# Fitting an antibody to a charged and greasy helix

The target, a heavy metal-binding domain-containing protein from Carnobacteriaceae, presents a helix with acidic side chains next to hydrophobic ones. A binder must cover the greasy surface without burying carboxylates that lack a polar partner. Every structure and binding outcome here comes from computational prediction, not experiment.

Target: MMLLTTTEHVVGYTIQKYCDVVFGEMMGFVEGLVDVAMDETELSDIREAAYLEMCMKASDLDANGIIGIRVHYQLLACGKVFVSCCGTAVKIEKA

Starting antibody Fv: VH: EVQLQQSGAELVKPGASVKLSCKASGYTFTWYMMHWVKQRPGRGLEWIGRISPMFGRTKYNLKFKSKATLTVDKPSSTAYMQLSSLTSEDSAVYYCARSPPRYSNPPDYWGQGTTLTVSS VL: QAVVTQESALTTSPGETVTLTCRSSTGAVNKGYYYNWVQEKPRHLFTGLIGGTSSRFPGVPARFSGSLIGNKAALTITGAQTEDEAIYFCALSRNFTMVFGGGTKLTVL

Numbering runs sequentially along each chain. Antibody residues are marked heavy or light, and all others belong to the target. Each round modifies the best design so far, called the parent.

## The heavy chain along the helix

Round 1 makes heavy W31F+S52T, and by the model's reckoning the variant binds more strongly than the parent. Heavy Phe31, in CDR-H1, keeps tryptophan's contacts with Met56 and Ser59 and adds Cys55. In CDR-H2, heavy Thr52 grazes Glu48 and Leu52, where serine had no steady contact. Either replacement could improve the fit, and both are carried forward.

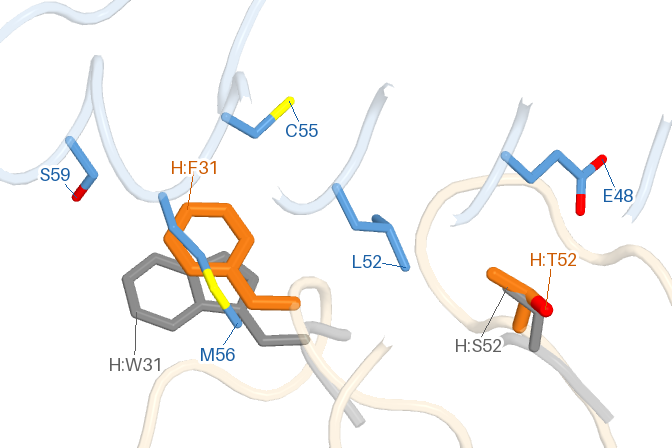
Heavy W31F+S52T near target Glu48, Leu52, Cys55 and Met56, with old side chains gray, new ones orange and target residues blue. These views use one predicted model apiece and draw its polar contacts as dashes; the discussion ignores those that don't recur across predictions.

Round 2 tries heavy T52Y+F55R, with a predicted loss of affinity. Heavy Tyr52 packs against Glu48 and Leu52 and hydrogen-bonds to the Asp45 backbone. Heavy Arg55 pairs with Glu48 but gives up phenylalanine's packing on Tyr51 and Leu52, while heavy Arg57 loses its salt bridges to Asp45 and Glu48. The new polar contacts apparently cannot repay those losses, and the parent stays.

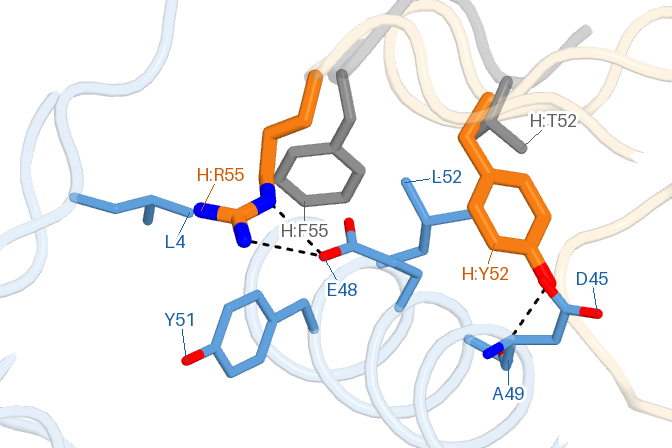
Heavy T52Y+F55R with target Asp45, Glu48, Tyr51 and Leu52.

In round 3, heavy M33Y makes the modelled interaction stronger. Methionine at this CDR-H1 position only brushes Leu52, whereas tyrosine packs against it, and heavy Thr52 now packs on and hydrogen-bonds to Glu48. The rigid ring plausibly fills a gap and steadies its neighbor. This variant becomes the parent.

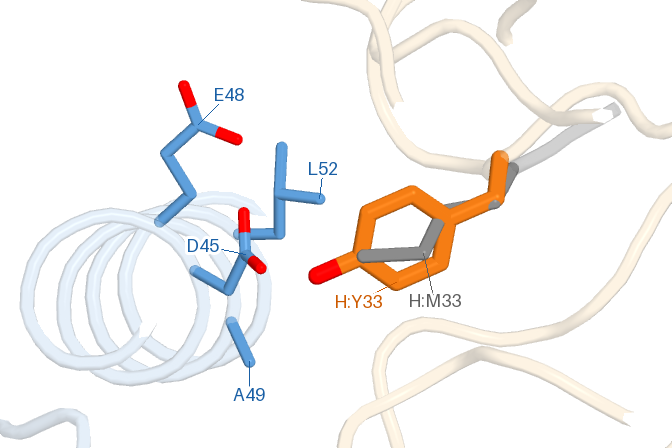
Heavy M33Y beside target Glu48 and Leu52.

With heavy T30D+R102K in round 4, predicted affinity comes out ahead. Heavy position 30 grazes Leu52 both before and after, as heavy position 102 in CDR-H3 does Met26. Elsewhere, heavy Met54 gains packing on Met2 and Leu4, and heavy Lys74 leaves Met1. The replaced residues' own contacts do not explain the gain, but both are kept.

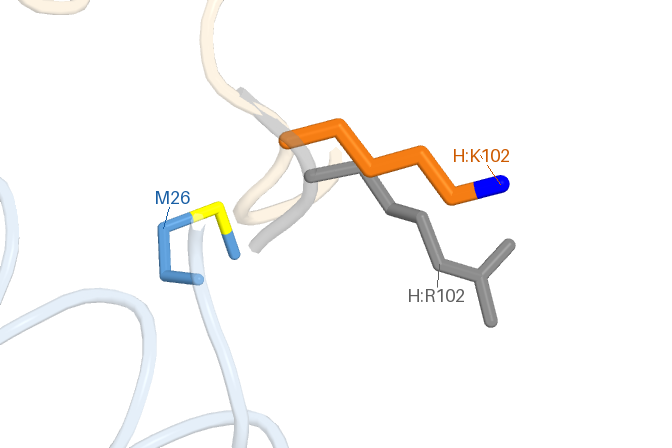
Heavy R102K near target Met26.

Round 5 introduces heavy Y33L+F55I, and the modelled interaction suffers badly. Heavy Leu33 scarcely reaches Leu52. Heavy Ile55 retains Glu48 but loses Leu4, Tyr51 and Leu52. Both new side chains are hydrophobic, which suggests that this patch also needs the reach and flat faces of rings. Neither is kept.

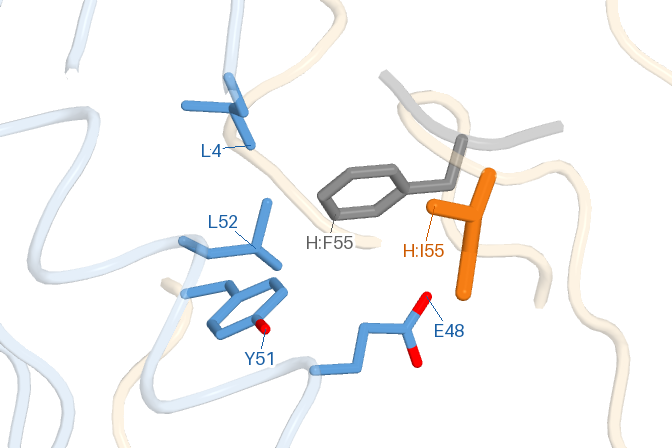
Heavy Y33L+F55I, shown at position 55 with target Leu4, Glu48, Tyr51 and Leu52.

## The light-chain rim and CDR-H2

Round 6 makes light Y33Q, which the model reckons as good a binder as the parent. Neither residue at this CDR-L1 position contacts the target steadily, so there is little to gain or lose. The parent is retained.

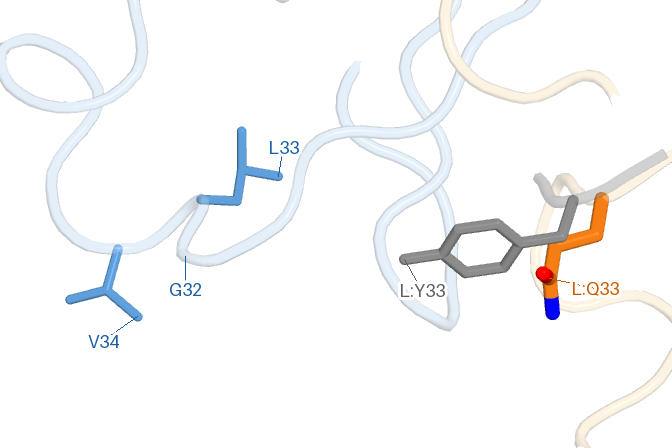
Light Y33Q with target Gly32, Leu33 and Val34.

For heavy R50Q+F55M in round 7, the prediction is a loss of affinity. Neutral heavy Gln50 abandons arginine's salt bridges to Asp45 and Glu48. Heavy Met55 keeps Glu48 and Tyr51 but misses Leu4 and Leu52. Lost charge pairing and thinner packing could each be responsible, and the pair is dropped.

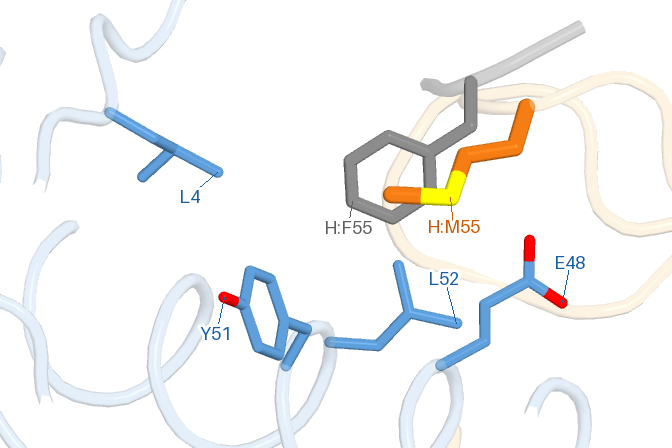
Heavy F55M against target Leu4, Glu48, Tyr51 and Leu52.

In round 8, light K31E+Y33Q leaves the computed interaction neither stronger nor weaker. Light Lys31, in CDR-L1, only skims Phe29; glutamate packs on it and forms a salt bridge with Lys80. Light Gln33 still has no steady partner, and light Arg94 switches from Glu42 to the target's Glu31. The exchanges seem to balance, and the parent stands.

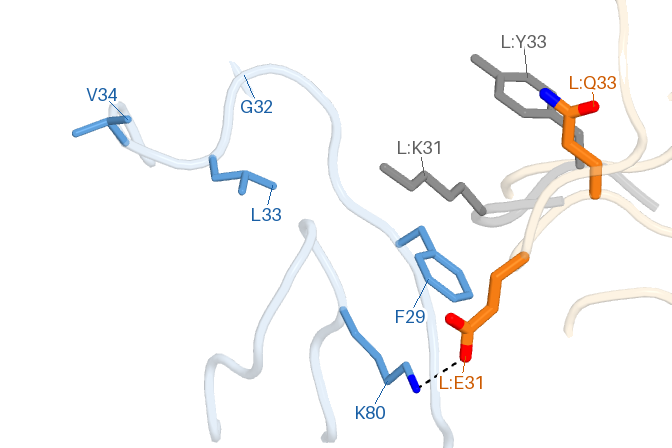
Light K31E+Y33Q with target Phe29, Leu33 and Lys80.

Round 9 tests light K31E alone, and predicted affinity comes out even. The Phe29 and Lys80 contacts return, and heavy Lys59 gains a salt bridge to Glu42. However, light Arg94 loses Glu42 and heavy Arg50 loses Glu48. A new ion pair need not help when others break, and this replacement is not adopted.

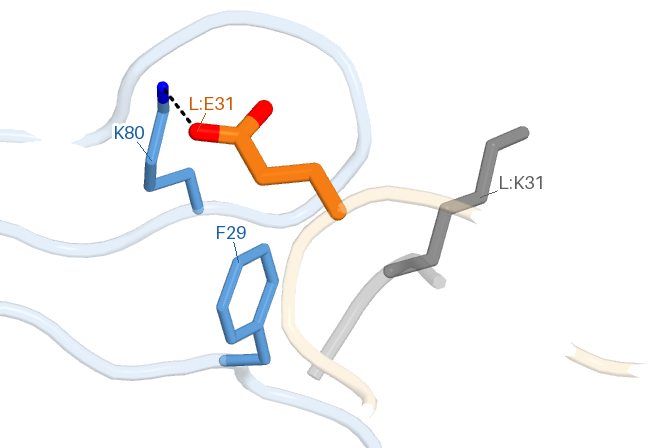
Light K31E beside target Phe29 and Lys80.

With light T26Q in round 10, the modelled interaction is essentially unaffected. This CDR-L1 position has no steady target contact with either side chain, so the parent carries on.

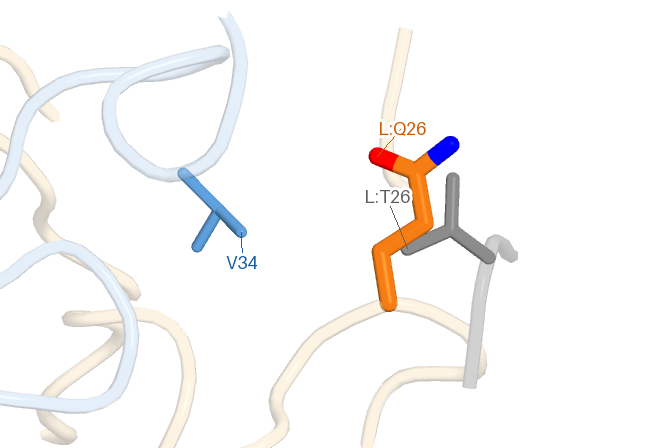
Light T26Q with target Val34.

## The heavy-chain loops and their surroundings

Round 11 makes heavy Y33T, a weaker binder than the parent by the model's reckoning. Threonine loses the packing on Leu52, and heavy Arg50 and Thr52 both lose their hold on Glu48. This single replacement supports the inference that tyrosine both covers Leu52 and organizes nearby polar contacts. Tyrosine stays.

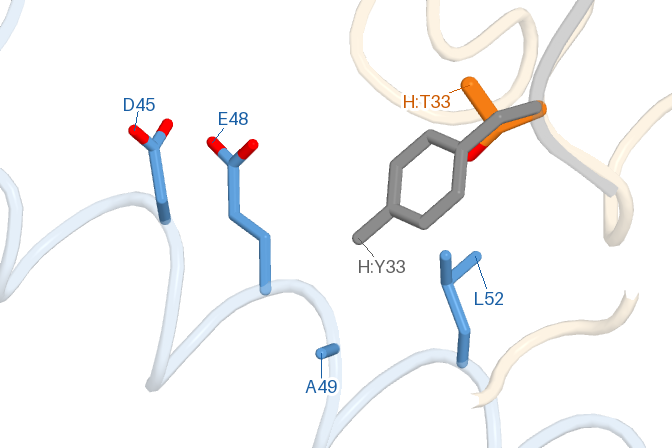
Heavy Y33T with target Asp45, Glu48 and Leu52.

Round 12 combines heavy F31W+R57F, with a large predicted loss of affinity. Heavy Trp31 keeps Cys55 and Met56 but trades Ser59 for Met2. Heavy Phe57 still lies against Glu48 but cannot form arginine's salt bridges to it or Asp45. Covering a carboxylate without pairing it is probably costly, although the bulkier tryptophan may share the blame. Both are discarded.

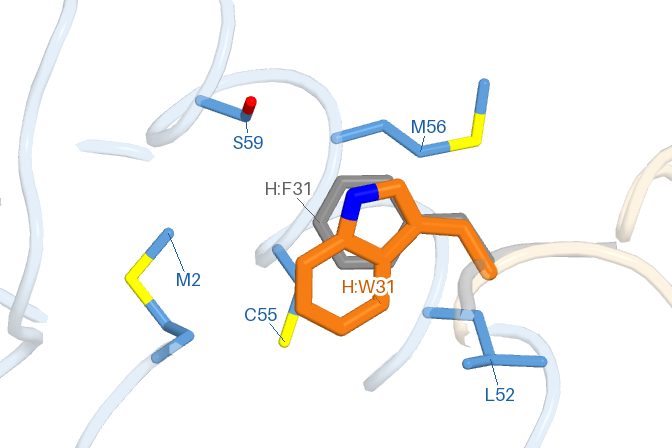
Heavy F31W with target Met2, Cys55, Met56 and Ser59.

In round 13, heavy Y103T makes the predicted interaction neither stronger nor weaker. The CDR-H3 tyrosine rests on Gly28 and Phe29, whereas threonine merely grazes Met26. That strand contact appears dispensable, but removing it brings no benefit, so the parent remains.

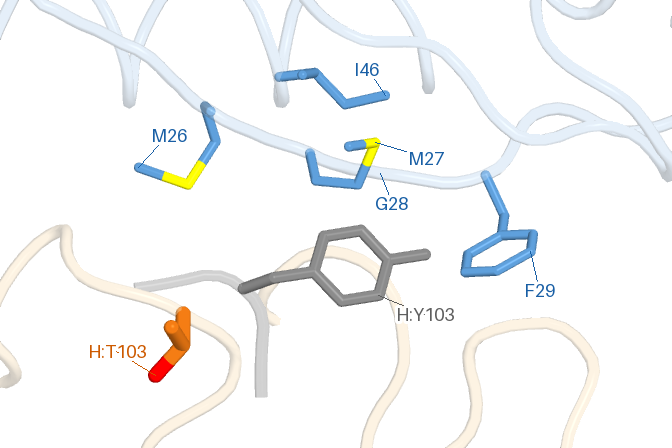
Heavy Y103T near target Met26, Gly28 and Phe29.

For light V99W in round 14, computed affinity comes out even. Even the much larger tryptophan finds no steady target contact from this CDR-L3 position, and valine is retained.

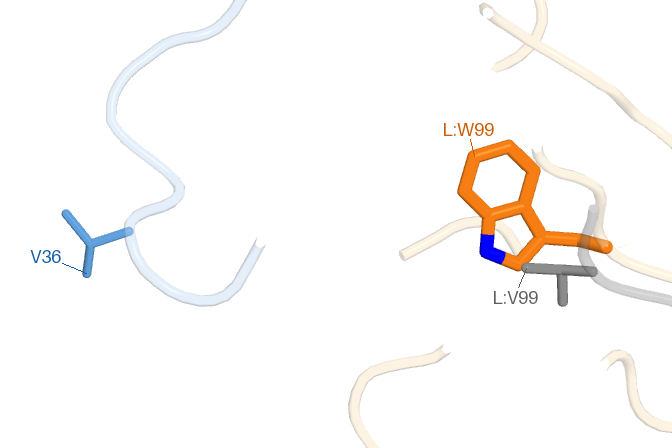
Light V99W with target Val36.

Round 15 makes heavy M54Q, and the modelled interaction benefits. Methionine at this CDR-H2 position packs on Met2, Leu4, Leu52 and Cys55. Glutamine keeps Leu52 and hydrogen-bonds to the Met2 backbone, while light Lys31 gains packing on Cys78. Satisfying a backbone polar group may be worth more here than the lost packing. The replacement is kept.

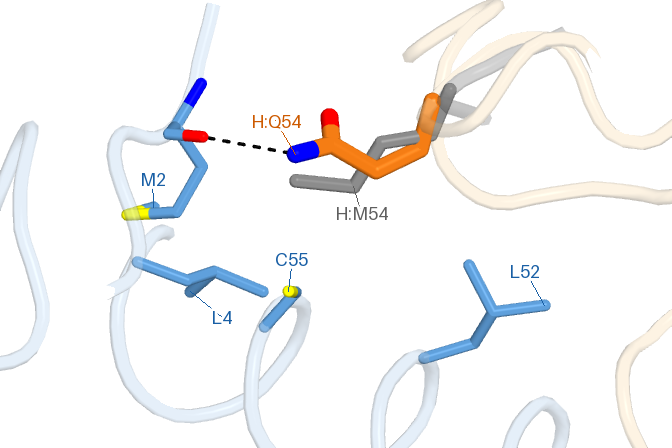
Heavy M54Q with target Met2, Leu4, Leu52 and Cys55.

## The interface as a whole

The best design carries heavy T30D+W31F+M33Y+S52T+M54Q+R102K with an unchanged light chain. It is predicted to bind far better than the starting antibody, and its modelled interface is confident.

Best design: VH: EVQLQQSGAELVKPGASVKLSCKASGYTFDFYYMHWVKQRPGRGLEWIGRITPQFGRTKYNLKFKSKATLTVDKPSSTAYMQLSSLTSEDSAVYYCARSPPKYSNPPDYWGQGTTLTVSS VL: QAVVTQESALTTSPGETVTLTCRSSTGAVNKGYYYNWVQEKPRHLFTGLIGGTSSRFPGVPARFSGSLIGNKAALTITGAQTEDEAIYFCALSRNFTMVFGGGTKLTVL

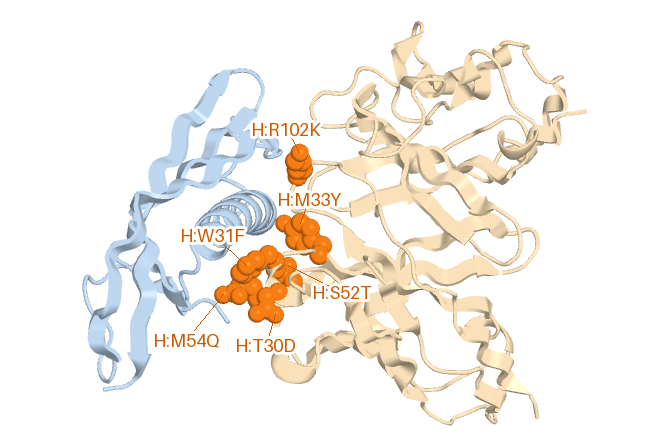
The whole final complex, with the target pale blue, the binder pale orange and side chains that differ from the start as orange spheres.

The predictions favor aromatic cover over the hydrophobic stretch of the helix: heavy Tyr33 on Leu52, heavy Phe55 across Leu4, Tyr51 and Leu52, and heavy Phe31 by Cys55 and Met56. Tyrosine at heavy 33 has direct support, while the phenylalanines are varied only alongside other replacements. At the edge of this patch, heavy Gln54 offers the target backbone a polar partner.

For the acidic stretch, the predictions favor keeping heavy Arg50, Arg57 and Lys59 facing Asp45 and Glu48, with a small hydroxyl-bearing residue at heavy 52. Light Arg94 and Asn95 meet Glu42, and light Phe96 packs by Ile46 and Ala49, though these go untested.

The designs that fare worse shrink heavy 33, remove the ring at heavy 55, or neutralize heavy 50 or 57, so those are the changes to avoid. The replacements tried at light 26, 31, 33 and 99 and heavy 103 make little predicted difference.